Side-chain swaps in a nanobody against FAD synthase

Our target is FAD synthase from Pezizomycotina: MIPTPPPRSLRDKCLELRDKVEAFLTEEPATETLRDVQSQVRKSIEAVDEALHRYRPEQISLSYNGGKDCLVLLVVILARMGRIYYSTPEPSTNGASAITPPEKLQCVYIVAAHPFPEVDEFVETSSAEYGLEVARYVLPMKKGLEIYLEERPSIKAVFVGTRRTDPHGENLTFFDPTDAGWPSFMRIHPVIDWHYVQIWAFIRHLGIEYCPLYDQGYTSLGGIKDTHPNPHLKKQGQNGEGFRPAYELTQDDEERLGRE

We start from this nanobody, with residues numbered sequentially along each chain: QVQLVESGGGLVQAGDSLRLSCAASGLTLSDYEAGWFRQAPGREREFVASIEWDGDPDYGTDSVKGRFAISRDNAKNTMYLQMNSLKPEDTAVYYCAADKGEEGMGGWEYWGQGTQVTVSS

Every structure and binding outcome here is computed, and none has been measured.

1. We begin with E52N in CDR2, which is likely a large improvement. The glutamate only grazes target K143, whereas the shorter, neutral asparagine settles against target P140, perhaps an easier fit beside that ring. We carry N52 forward.

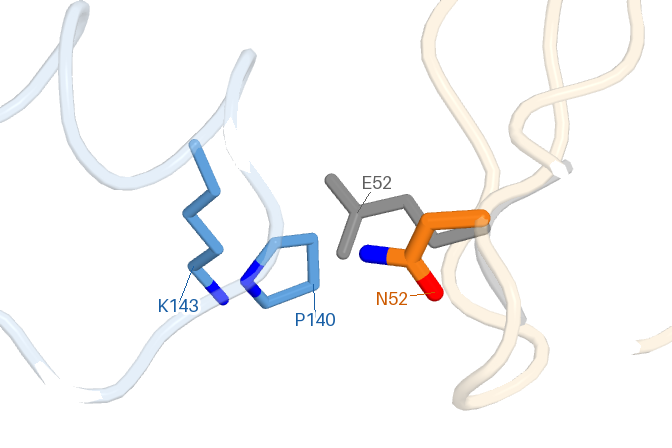
E52N near target P140 and K143, with the old side chain gray, the new one orange and target residues blue. These views use one predicted model apiece and draw its polar contacts as dashes; only those that persist from model to model count as bonds in the text.

2. With D99T in CDR3, interaction with the target is predicted to be favoured. Threonine gives up a hydrogen bond to target H168 and only brushes target W182. The benefit may be indirect, since binder E103 gains a backbone hydrogen bond with target T162 and packing against target D166. We keep T99.

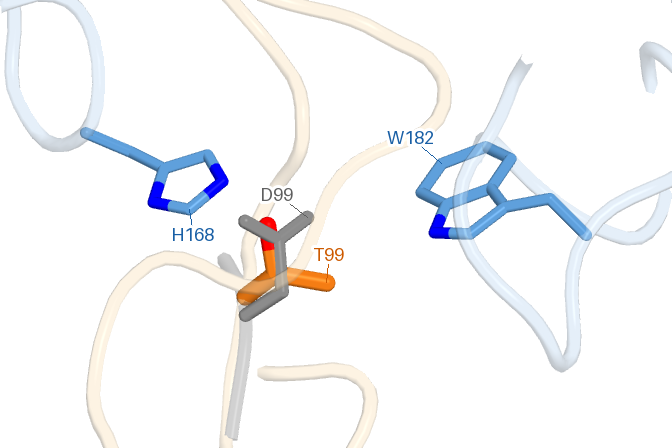
D99T with target H168 and W182.

3. Introduced into CDR2, D58N is expected to impair binding severely. The aspartate forms a salt bridge with K142 on a target helix, while asparagine merely skims target G181. Binder N52, W53 and K100 lose contacts too. The negative charge seems valuable despite target E146 nearby, so D58 stays.

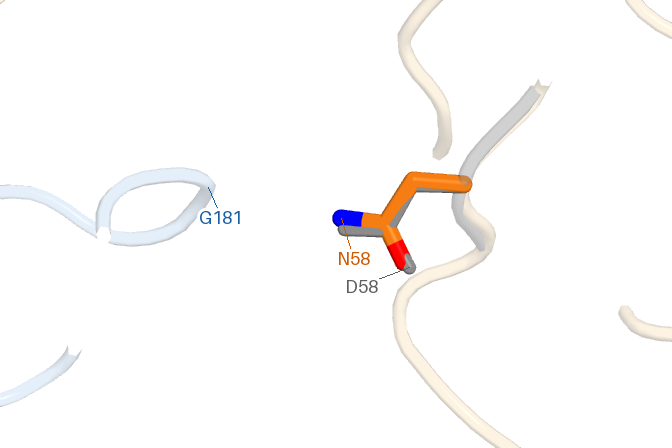
D58N near target G181, with the old binder laid onto the new pose.

4. The modelled effect of E102S in CDR3 is weaker binding than the best design so far. The glutamate sits near like-charged target D226 but pairs with target R259, which serine hardly reaches. That attraction apparently outweighs the repulsion, and we retain E102.

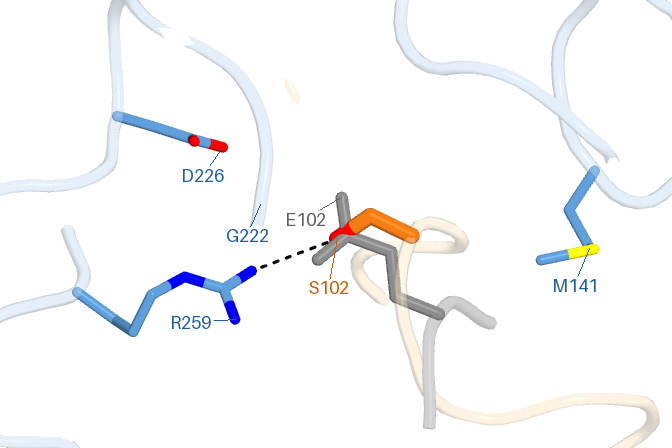
E102S among target M141, D226 and R259.

5. Carrying M105F in CDR3, the binder is predicted to bind far worse. Methionine nestles among target S63, M141, L145, V160 and F185. Phenylalanine keeps these and adds target V158, but binder N52, W53 and E103 lose contacts. A rigid ring in this largely hydrophobic pocket may displace the rest of the binder. M105 stays.

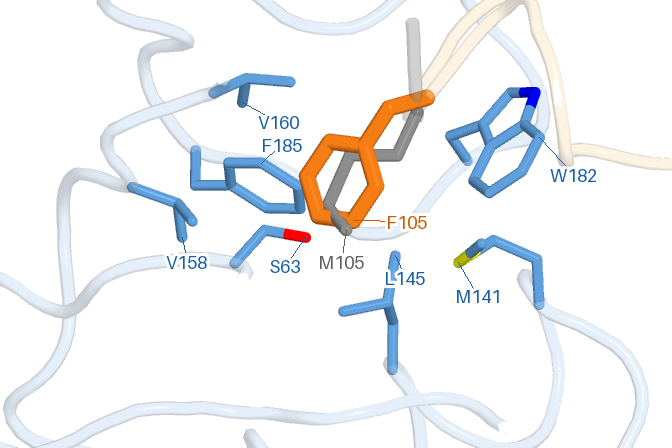
M105F among target S63, M141, L145, V158, V160 and F185.

6. E109P in CDR3 is likely a setback. Both residues rest against target H168, but binder E103 loses its contacts with target T162, D166 and R259. Proline may constrain the loop awkwardly, and we set this candidate aside.

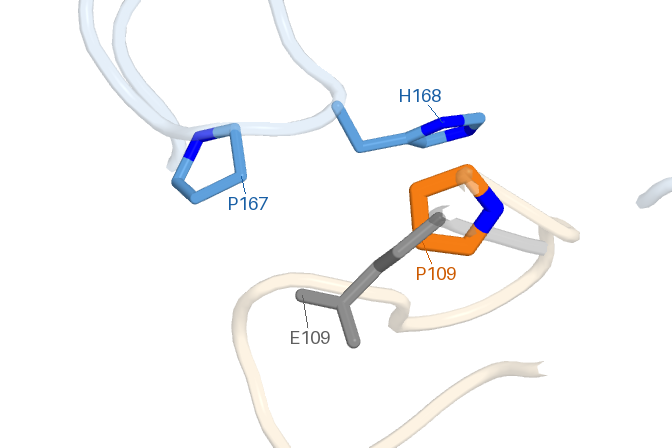
E109P beside target P167 and H168.

7. With N52I, the interaction is predicted to be strongly disfavoured. Isoleucine still lies against target P140, but binder W53 leaves target L139 and binder E103 leaves target D166. Taken with the earlier glutamate, this suggests a preference for a compact, neutral, polar side chain. We keep asparagine.

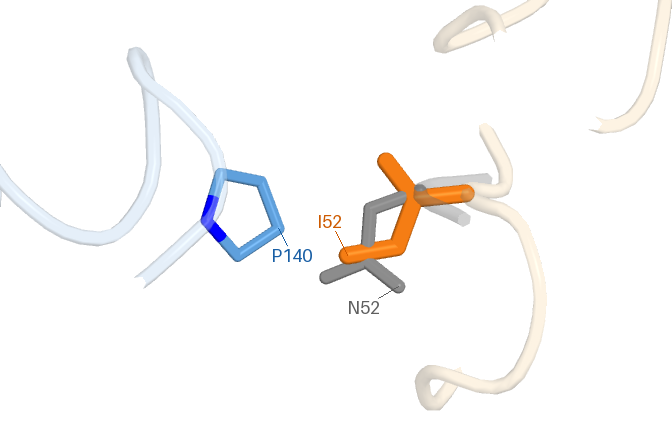
N52I beside target P140.

8. Introduced together, D58N, G104S and E109P are expected to impair binding. The salt bridge to target K142 disappears again, serine in CDR3 lightly touches target H168 and W182, and proline stays against that histidine. Two of these swaps were unfavourable alone, so we cannot judge the serine. None is carried forward.

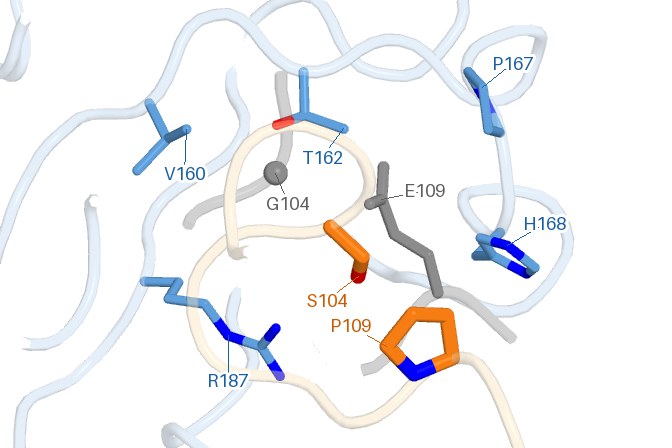
G104S and E109P near target T162, P167, H168 and R187.

9. The computed effect of G104A alone is reduced binding. Glycine has only glancing contact with target T162 and R187. Alanine leans on target H168, but CDR2 loses its hold on target L139, P140 and K142. Even a methyl group may shift the binder, so G104 stays.

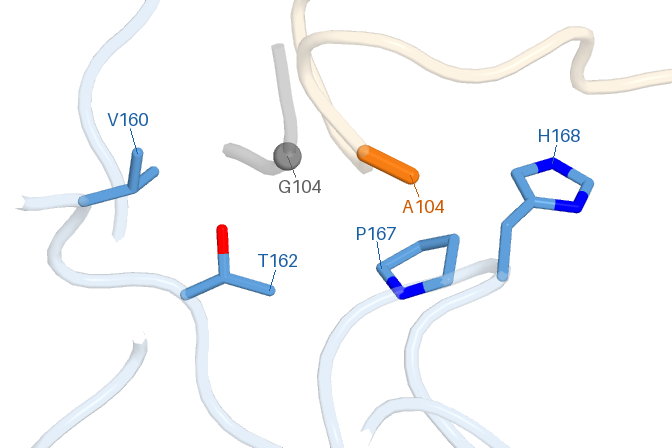
G104A near target V160, T162, P167 and H168.

10. Carrying G106D in CDR3, the binder is predicted to bind much worse. Glycine makes a backbone-to-backbone hydrogen bond with target D179. Aspartate bonds to target T162 instead, while binder G107 loses its bond to target W182 and framework F47 leaves target A180. Close backbone pairing probably leaves little room for a side chain. We retain glycine.

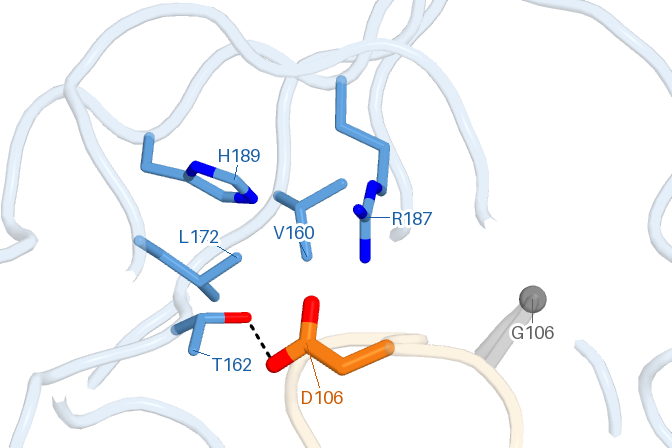
G106D near target T162, L172 and R187, with the old binder laid onto the new pose.

11. E33G in CDR1 is likely a step back. Glutamate lies against target K142, while glycine makes no lasting contact. Binder N52 gains hydrogen bonds to target K142 and E146 but leaves target P140, and binder D58 loses its salt bridge. E33 may help organise this patch, and it stays.

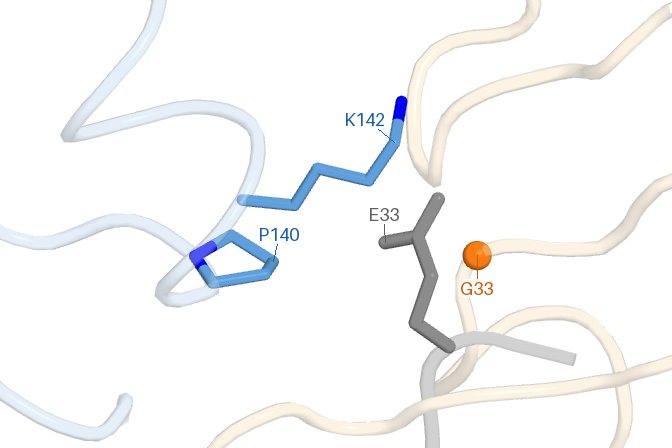
E33G near target P140 and K142.

12. With S50A in CDR2 plus G104I and E109L, the interaction is predicted to be disfavoured. Alanine loses serine's light touch on target K142. Isoleucine meets target P167, H168 and L172, and leucine stays against the histidine, but binder N52, W53 and K100 lose contacts. We cannot assign the loss to one swap, and we keep none.

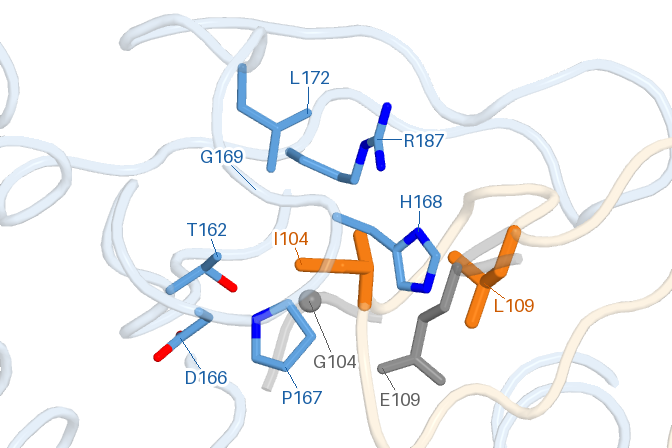
G104I and E109L near target P167, H168 and L172.

13. Introduced into CDR2, W53I is expected to weaken binding. Tryptophan spans target L139 and P140, whereas isoleucine reaches only the proline. Losing that coverage with nothing in return may explain the result. The best design so far is unchanged.

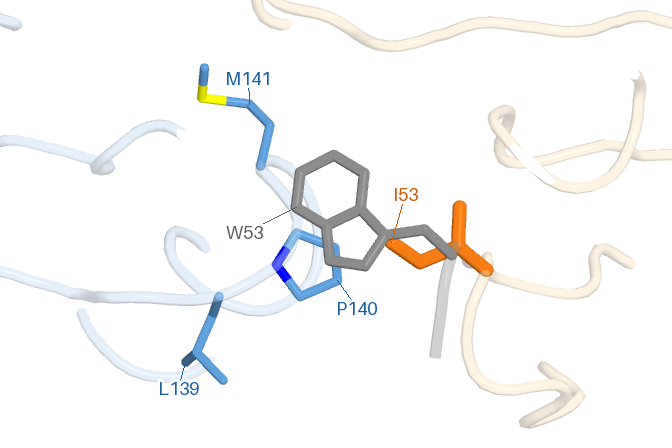
W53I beside target L139, P140 and M141.

14. The modelled effect of W53S, G107S and E109A together is improved binding. Binder S53 scarcely meets target P140, but its neighbour D54 now rests there. In CDR3, S107 keeps the backbone hydrogen bond to target W182 and adds a bond to target R187, while A109 stays against target H168. Binder E103 loses contact with target T162, D166 and R259. The new bond may help, but no swap was tested alone. We carry all three forward.

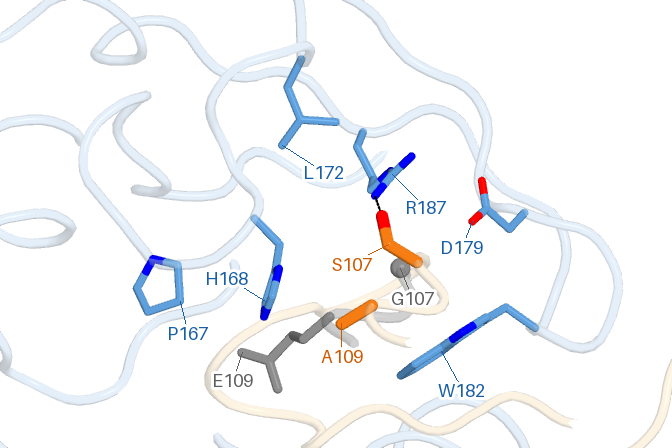
G107S and E109A near target H168, D179, W182 and R187.

15. Carrying D58H, the binder is predicted to bind far worse than the new best design so far. Histidine finds no stable partner, so the salt bridge to target K142 goes. Binder S50 loses its bond to that lysine, and binder N52 and D54 leave target P140. As with asparagine, the missing negative charge is a plausible cause. D58 stays.

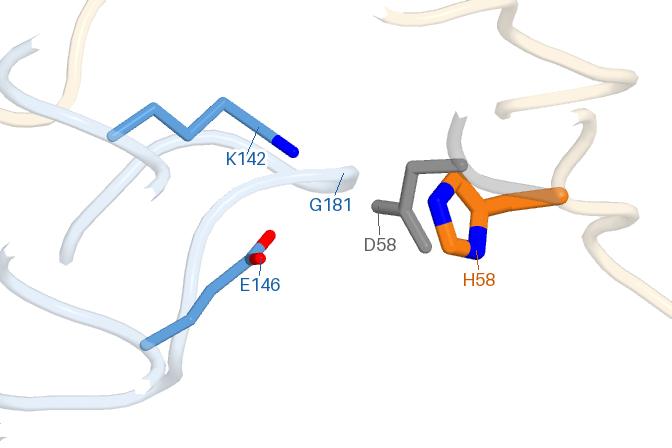
D58H near target K142, E146 and G181.

16. Combining E33D, G106F and W108Q is likely a major setback. The prediction cannot place this candidate reliably, so its contacts are unknown. Previously, binder E33 lay against target K142, binder G106 bonded to target D179 and R187, and binder W108 engaged target D179, A180 and W182. Any of the swaps could be responsible, and we keep none.

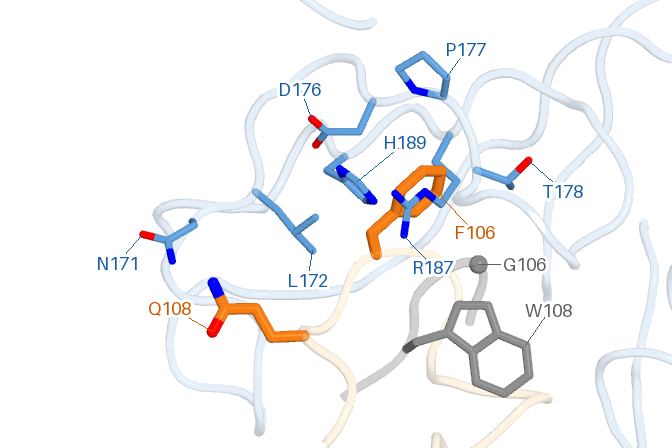
G106F and W108Q near target L172, T178 and R187, with the variant laid onto the earlier design's pose.

17. With D54G in CDR2, the interaction is predicted to be essentially unaffected. Aspartate rests on target P140 and glycine only grazes it, suggesting that this contact contributes little. We stay with D54.

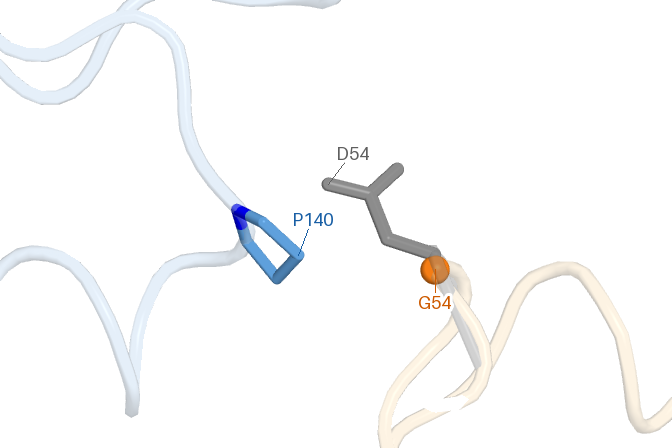
D54G beside target P140.

The best design overall is candidate 14, carrying E52N, W53S, D99T, G107S and E109A. It has a confidently modelled interface and is predicted to bind far better than the start: QVQLVESGGGLVQAGDSLRLSCAASGLTLSDYEAGWFRQAPGREREFVASINSDGDPDYGTDSVKGRFAISRDNAKNTMYLQMNSLKPEDTAVYYCAATKGEEGMGSWAYWGQGTQVTVSS

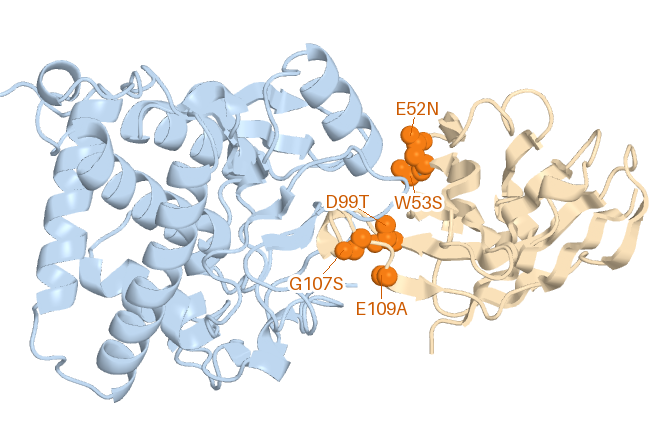
The final complex, with the target pale blue, the binder pale orange and side chains that differ from the start as orange spheres.

So what does this target want? Around its P140 and K142, the predictions favour a binder with compact, polar asparagine at 52, negative charge at 58 and glutamate retained at 33. They also favour flexible methionine at binder position 105 in the hydrophobic pocket, flanked by glycines, and glutamate at 102 facing target R259. Threonine is preferred to aspartate at binder position 99, while S53, S107 and A109 are supported only as a set.

In the final model, binder W108, F37 and F47 meet the target loop around A180, and binder K100 and E103 pair with target D226 and R256, though none was swapped alone. The predictions argue against removing the charge at binder position 58 or 102, adding side chains at 104 or 106, and placing isoleucine at 52 or 53, phenylalanine at 105 or proline at 109. Above all, they disfavour extra local packing that costs contacts across the rest of the interface.